User: The target is a phage tail terminator protein from Avibacterium, possibly just one domain of it.

Target sequence: MNIHNDIRKEVLSLLENNLEGIGRYSNGVPRIADLDADLPLVAVFIDDANADQSVIGYQEWHAGLNIVSYLPFEAGEDGLDTLSEKIYNLILKHAFENLSIKFARSYDYDFDTTSNVWISSAIAFDITYKFEQINNFKE

Starting minibinder sequence: SAEEMRRRFEELLEEYRSRGAEFSESFLQNLFDKLISRGADEEKFQVFMGAVRRMVEARMREQQ

Here is the predicted structure of the unmutated complex.
């Protein structure tokens, strides 16, 4: 859906304008080659999108906004937590055009299970946004 | 076995603690739990143990 690309771009623009020292931003799940070459990396992706059917004739969508920071494995928890706190505060304080932030749902660590090149932390926000289905009935 | 891997992992952490290393045990335990839950074999466990060593050794160098 084009609205998801608009959301990811708006979030990335906020992060790019306010974070320092990021080697690459990913619009969506990052490529393995980027994780090998361009750390620190920050990725933005959306999952679990569902329409709220409780309102007749109007579509409100709910989804997870995931912002994932990737650092060299050696950076440890302190590196991830420092970057994630900056991201958390930026997201919660910003007035977005394409989405509403409800709350941060979770914070989770992960790592590269193949070669242990990177560690990561993912902040998942519950978000809402509007999407009109009426355009599907034109013509 | 998962039980044997946990024992070896915890022995590694205790060895570094006795040498004065500072690291987040809860973070490393979280990663170890994820490794085990994903069905790690001995080969993946050895790679993980090497990564833990690299992280702790790098932190010890920063403390100097």
């Amino acid at each position: 859906m084009n609205i998801h690309n608009d959301i990811r771009k708006e979030v990335l623009s906020l992060l790019e304008n306010n974070l320092e020292g990021i080697g690459r931003y990913s619009n969506g799940v990052p490529r393995i080659a980027d994780l090998d070459a361009d750390l620190p990396l920050v990725a933005v992706f959306i999952d679990d999108a569902n329409a709220d059917q409780s309102v007749i004739g109007y579509q409100e969508w709910h989804a997870g906004l995931n912002i994932v920071s990737y650092l060299p494995f050696e950076a440890g928890e302190d590196g991830l937590d420092t970057l994630s706190e900056k991201i958390y505060n930026l997201i919660l304080k910003h007035a977005f055009e394409n989405l509403s932030i409800k709350f941060a749902r979770s914070y989770d660590y992960d790592f590269d299970t193949t070669s242990n090149v990177w560690i990561s932390s993912a902040i998942a926000f519950d978000i809402t946004y509007k999407f009109e289905q009426i355009n599907n009935f034109k013509e | 076995s998962a039980e044997e891997m946990r024992r070896r992992f915890e022995e590694l952490l205790e060895e570094y603690r006795s040498r004065g290393a500072e690291f987040s045990e809860s973070f490393l335990q979280n990663l170890f739990d994820k490794l085990i839950s994903r069905g790690a074999d001995e080969e993946k466990f050895q790679v993980f143990m090497g990564a833990v060593r690299r992280m702790v050794e790098a932190r010890m160098r920063e403390q100097q």

Where does the binder sit?

Reply: Its second and third helices cover a site built from the target's Phe73 to Leu80 stretch, the Asp108 to Phe111 strand, the following loop and Ile119. Acidic residues surround a hydrophobic patch. Residues numbered above 64 always belong to the target, and the rest to the binder. All structures and outcomes here come from computation, not experiment.

User: In the model, does changing leucine 31 to tryptophan and methionine 55 to lysine tighten or loosen the complex?

Reply: It loosens it greatly. Leu31 lies against target Phe73, Asp110 and Phe111, and Met55 against Phe73, Glu74 and Gly76. The variant has no reliable placement, perhaps because bulk and charge disrupt that packing.

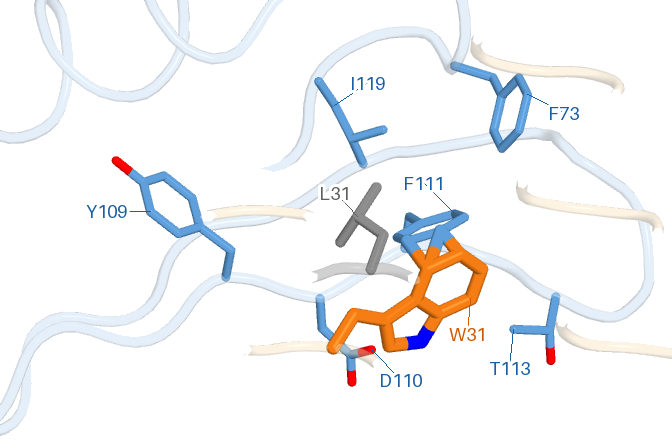
Leucine 31 to tryptophan near Phe73 and Phe111, with the old side chain gray, the new orange and target residues blue. These views use one predicted model apiece and draw its polar contacts as dashes; the text counts only contacts that most of the models share.

User: Is changing asparagine 30 to serine and leucine 31 to phenylalanine expected to increase affinity?

Reply: No, a decrease is expected. Asn30 only grazes target Tyr109, so a ring crowding Leu31's space is the likelier cause, though the new contacts are uncertain.

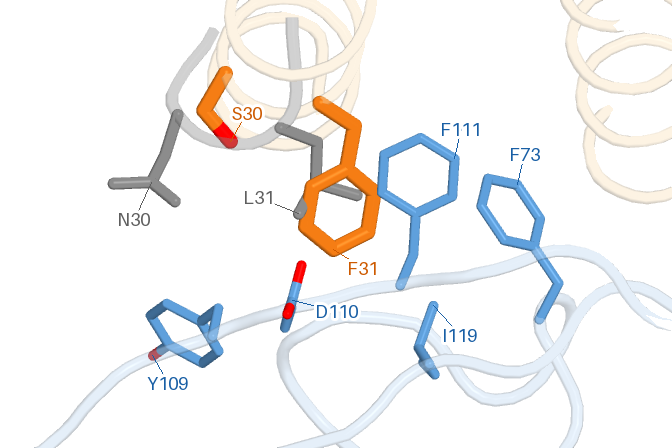
Asparagine 30 to serine and leucine 31 to phenylalanine near target Tyr109 and Phe111.

User: Does changing serine 24 to proline, phenylalanine 27 to tyrosine and asparagine 30 to glycine undermine the parent sequence, the best design so far?

Reply: Yes, severely, in the prediction. Proline cannot keep Ser24's hydrogen bond to target Glu77, and tyrosine adds a hydroxyl where Phe27 meets Leu80, Tyr109 and Ile119. Glycine may also weaken the helix. No dependable pose emerges.

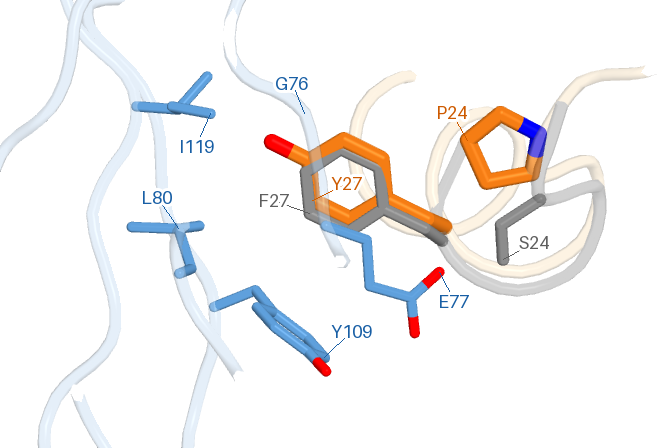
Serine 24 to proline and phenylalanine 27 to tyrosine near target Glu77 and Tyr109.

User: Does the modelled complex tighten or loosen with leucine 31 to phenylalanine, valine 47 to threonine and phenylalanine 48 to alanine?

Reply: It loosens sharply, leaving the docking uncertain. Leu31 and Phe48 both touch target Phe111, and Val47 touches Ser115. Alanine probably leaves a gap beside Phe111.

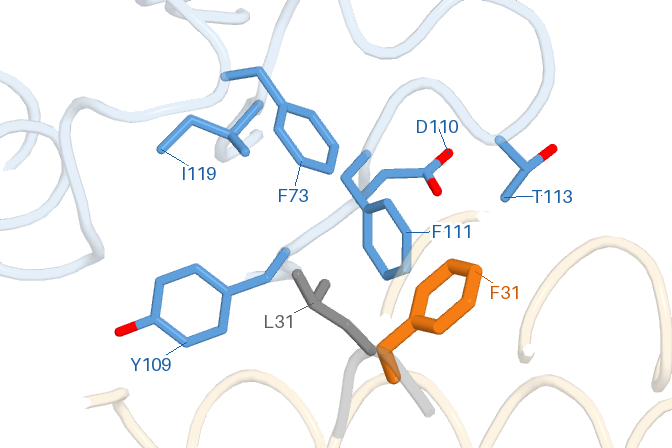
Leucine 31 to phenylalanine near target Phe73 and Phe111.

User: Should we expect higher affinity from lysine 34 to leucine, leucine 35 to phenylalanine and phenylalanine 48 to tryptophan?

Reply: No, a large drop is expected. Lys34's salt bridge to target Asp108 becomes impossible, and larger rings may overfill the space where Leu35 and Phe48 meet Phe111. The new arrangement is unresolved.

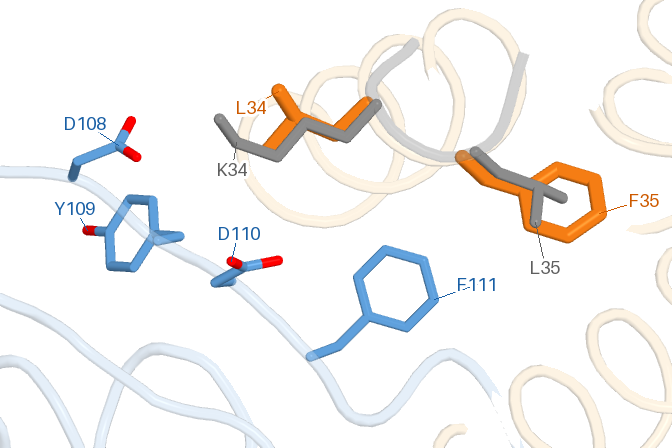
Lysine 34 to leucine and leucine 35 to phenylalanine, overlaid on the parent pose near target Asp108 and Phe111.

User: Do leucine 31 to histidine and arginine 38 to histidine undermine the parent sequence?

Reply: Yes, the predicted damage is heavy, with no settled pose. Histidine is polar for Leu31's hydrophobic surroundings, and probably too short and weakly charged to replace Arg38's salt bridge to target Asp110.

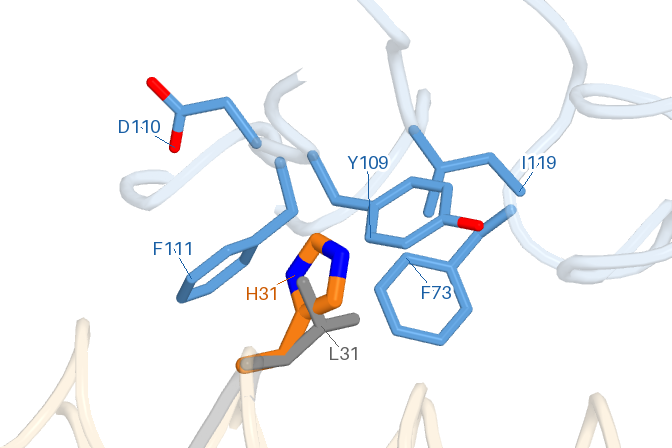
Leucine 31 to histidine, overlaid on the parent pose near target Phe73 and Phe111.

User: Do valine 47 to leucine and arginine 59 to glutamate tighten or loosen the computed complex?

Reply: They loosen it greatly. Val47 rests on target Ser115, and Arg59 pairs with Asp78. The new contacts are unclear, but reversing that charge plausibly turns attraction into repulsion.

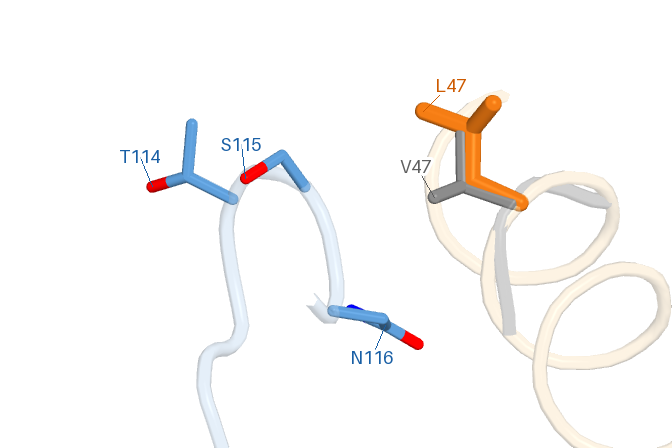
Valine 47 to leucine, overlaid on the parent pose near target Ser115.

User: Is affinity expected to rise with arginine 38 to isoleucine and alanine 51 to methionine?

Reply: No, a steep fall is expected. Isoleucine cannot form the salt bridge to target Asp110. Methionine replaces Ala51 against Phe73 and Asn116, but with the docking unsettled its role is unknown.

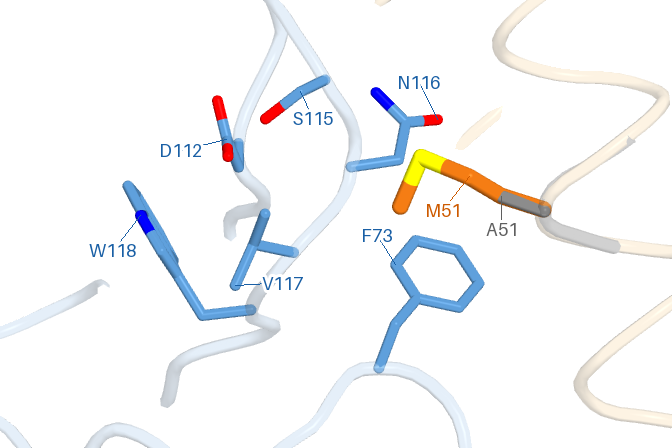
Alanine 51 to methionine, overlaid on the parent pose near target Phe73 and Asn116.

User: Is the parent sequence undermined by arginine 54 to glutamine, methionine 55 to lysine and arginine 59 to isoleucine?

Reply: Yes, badly, in the model. The arginines' salt bridges to target Glu74 and Asp78 go, and lysine beside Phe73 apparently cannot compensate. The binder finds no convincing position.

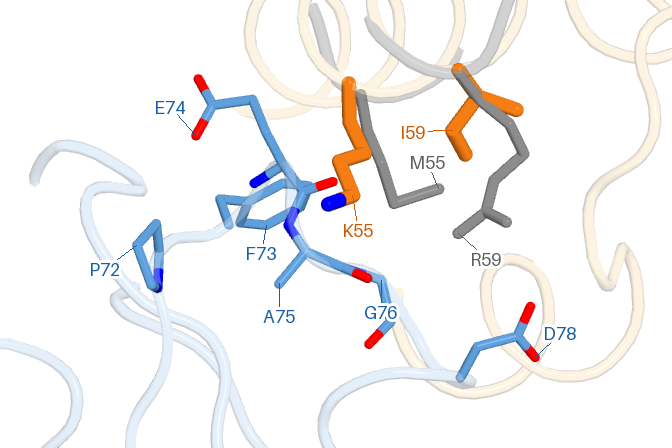
Methionine 55 to lysine and arginine 59 to isoleucine, overlaid on the parent pose near target Phe73 and Asp78.

User: Does the model tighten or loosen with asparagine 30 to tryptophan, leucine 35 to tyrosine and phenylalanine 48 to valine?

Reply: The complex loosens greatly and loses its defined pose. Tryptophan adds bulk near target Tyr109, while the other substitutions reshape the packing around Phe111, which may need a close fit.

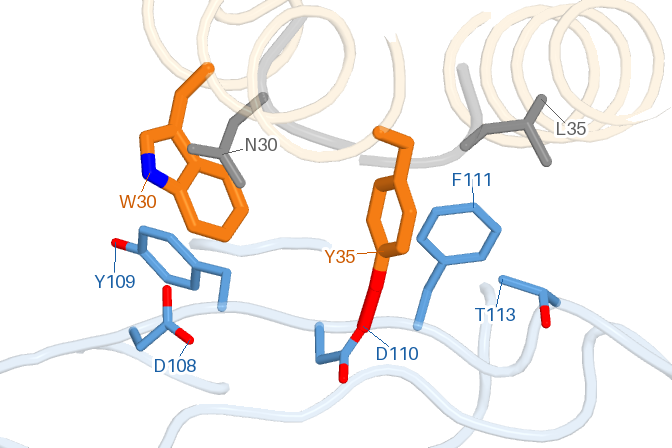
Asparagine 30 to tryptophan and leucine 35 to tyrosine near target Tyr109 and Phe111.

User: Are phenylalanine 27 to isoleucine, lysine 34 to tyrosine and arginine 59 to alanine expected to increase affinity?

Reply: No, a large decrease is expected. The ring against target Tyr109 and Ile119 goes, along with the charges facing Asp108 and Asp78. Any of these could explain the uncertain docking.

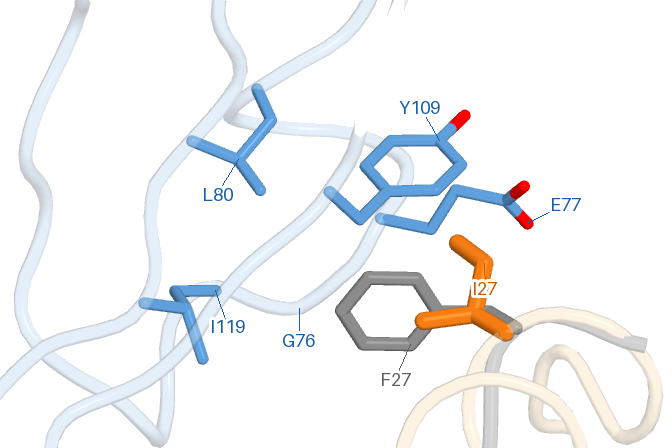
Phenylalanine 27 to isoleucine, overlaid on the parent pose near target Tyr109 and Ile119.

User: Do phenylalanine 27 to histidine and alanine 58 to glutamate undermine the parent sequence?

Reply: Yes, they are predicted to set it back. Histidine offers target Leu80 and Ile119 less hydrophobic surface, and glutamate may repel Glu74, which Ala58 touches. No trustworthy pose confirms either idea.

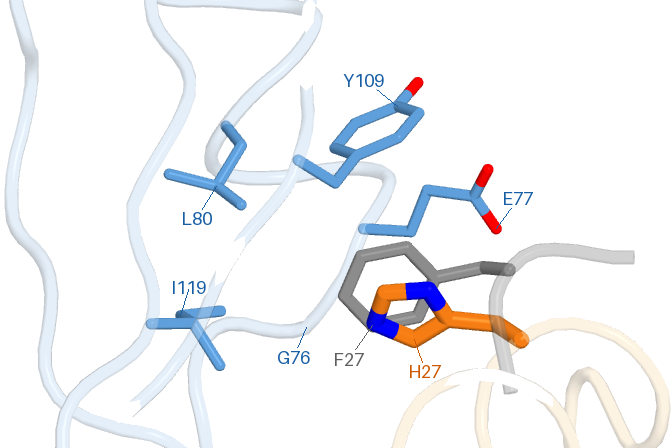
Phenylalanine 27 to histidine near target Leu80, Tyr109 and Ile119.

User: Do arginine 38 to lysine, valine 47 to phenylalanine and arginine 54 to proline tighten or loosen the modelled complex?

Reply: They loosen it, leaving its geometry in doubt. Lysine keeps the charge facing target Asp110, but phenylalanine may crowd Ser115, and proline removes the Glu74 salt bridge and probably distorts the third helix.

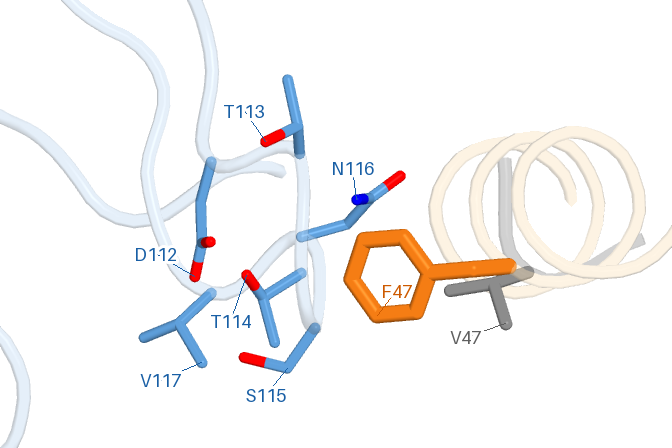
Valine 47 to phenylalanine, overlaid on the parent pose near target Ser115 and Asn116.

User: Is an affinity gain expected from valine 47 to isoleucine and methionine 55 to glutamine?

Reply: Yes, an increase is expected, and this becomes the parent sequence. Ile47 touches target Thr113, where valine touches Ser115. Gln55 keeps methionine's packing on Phe73, Glu74 and Gly76 and adds a hydrogen bond to the Phe73 backbone. An uncharged amide of similar length seems to suit this loop, though either substitution may be responsible.

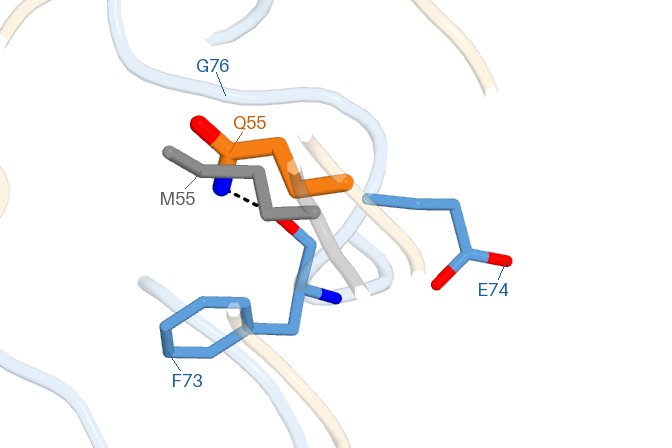
Methionine 55 to glutamine near target Phe73, Glu74 and Gly76.

User: Do alanine 51 to tyrosine and arginine 59 to lysine undermine the parent sequence?

Reply: Yes, strongly, in the prediction. Ala51 touches target Phe73, and tyrosine is far larger, while lysine keeps the charge facing Asp78. With no reliable pose, the cause is unclear.

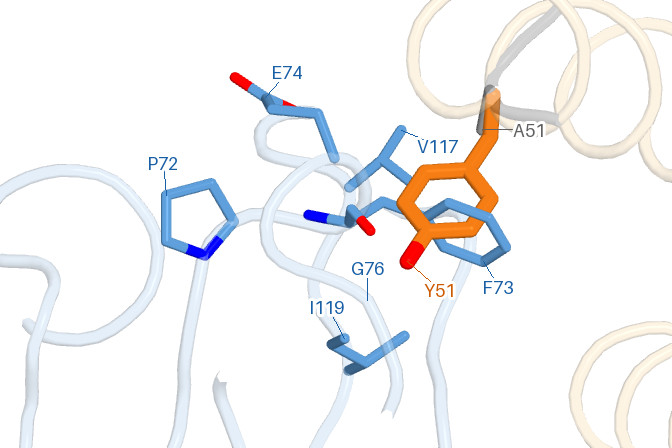
Alanine 51 to tyrosine, overlaid on the parent pose near target Phe73 and Val117.

User: Does the computed complex tighten or loosen with alanine 51 to tyrosine, alanine 58 to histidine and arginine 59 to lysine?

Reply: It loosens greatly. Ala58 has no lasting target contact in this parent, and histidine there does not restore a clear pose.

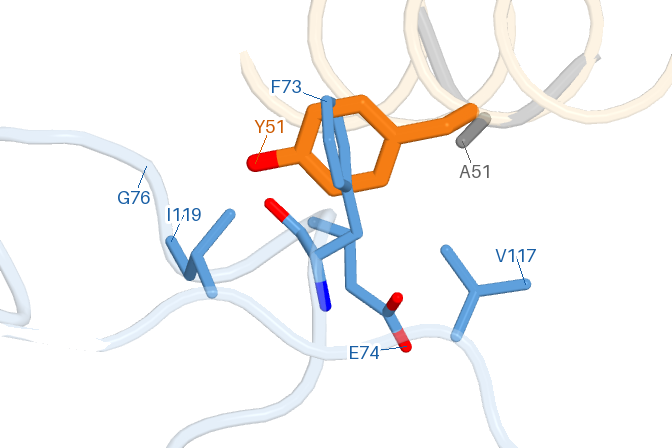
Alanine 51 to tyrosine, overlaid on the parent pose near target Phe73 and Glu74.

User: Are alanine 51 to tyrosine and alanine 58 to histidine expected to raise affinity?

Reply: No, a large decrease is expected, again with unresolved contacts. Arg59, the partner of target Asp78, is retained, so lysine there cannot be the whole problem.

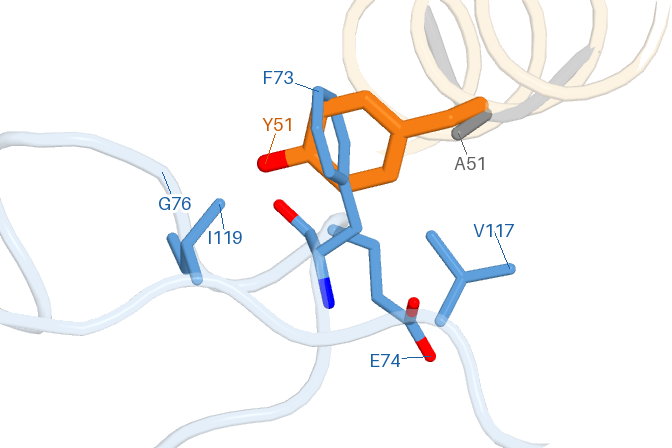
Alanine 51 to tyrosine, overlaid on the parent pose near target Phe73 and Ile119.

User: Do phenylalanine 27 to tyrosine, lysine 34 to asparagine and arginine 54 to lysine undermine the parent sequence?

Reply: Yes, the predicted loss is large and the docking uncertain. Lys34 and Arg54 only brush the target in this parent, so suspicion falls on the added hydroxyl near target Leu80 and Ile119, without proof.

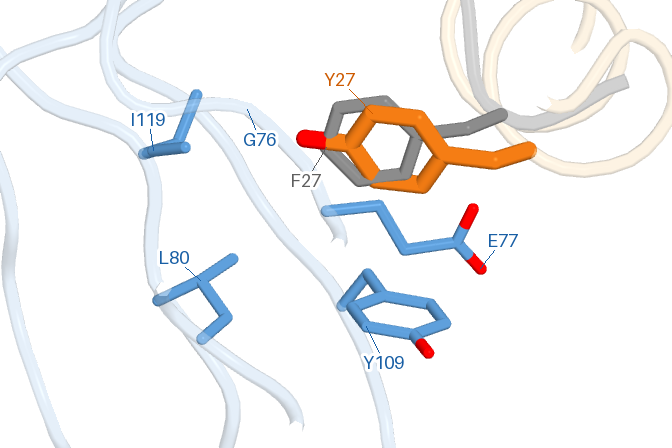
Phenylalanine 27 to tyrosine near target Leu80, Tyr109 and Ile119.

User: In the model, do methionine 5 to lysine, alanine 51 to tyrosine and arginine 59 to lysine tighten or loosen the complex?

Reply: They tighten it greatly, and all carry forward. Tyr51 keeps alanine's contact with target Phe73, reaches Glu74 and Ile119, and hydrogen-bonds to the Ala75 backbone. Lys59 preserves the Asp78 salt bridge. Asn30 gains hydrogen bonds to Asp108 and the Tyr109 backbone, while some packing by Ser24, Phe27 and Leu28 is lost.

Only the substitution at position 5 separates this from the earlier step that fares poorly with Tyr51 and Lys59. Neither methionine nor lysine there, in the first helix, steadily touches the target, so contacts do not explain the reversal. An effect on the binder's fold is possible.

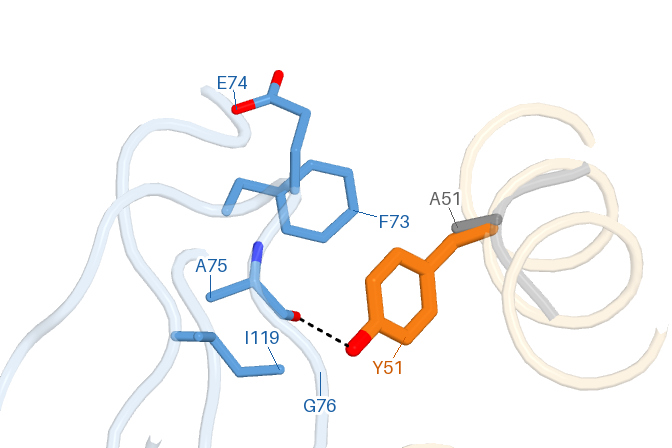
Alanine 51 to tyrosine near target Phe73, Ala75 and Ile119, with the old binder overlaid on the new pose.

User: Which design is best overall?

Reply: This last one, predicted to be far better than the start, with a confidently modelled interface. It carries Lys5, Ile47, Tyr51, Gln55 and Lys59.

Final sequence: SAEEKRRRFEELLEEYRSRGAEFSESFLQNLFDKLISRGADEEKFQIFMGYVRRQVEAKMREQQ

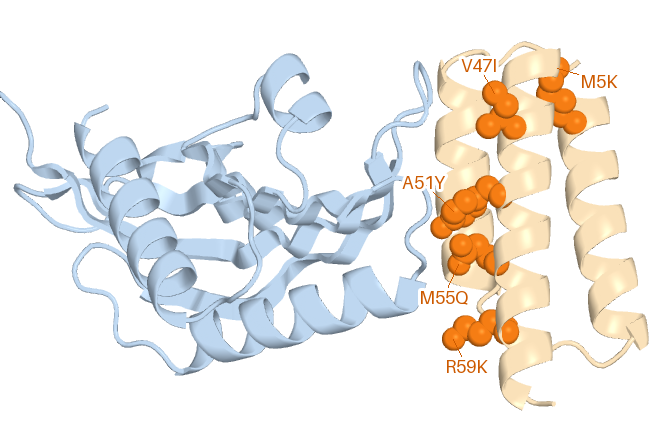
The final complex, with the target pale blue, the binder pale orange and side chains that differ from the start as orange spheres.

User: What does this target want from a binder?

Reply: The predictions favor a hydrophobic center: Phe27 against target Tyr109 and Ile119, with Leu31, Leu35 and Phe48 around Phe111. Around it they favor positive side chains, with Lys34, Arg38 and Lys59 meeting Asp108, Asp110 and Asp78. Hydrogen bonds complete the interface, from Ser24 to Glu77, Asn30 to the strand, and Tyr51 and Gln55 to the loop backbone, Gln55 now at Glu74. Tyr51 is favored only alongside Lys5 and Lys59.

The predictions disfavor resizing the central side chains or making them polar, removing those positive charges, and putting proline or glycine in the helices. Acids facing the acidic rim also look unfavorable, and the binder's Glu62 still sits near Asp78. Since every step combines substitutions, these preferences for individual positions remain inferences.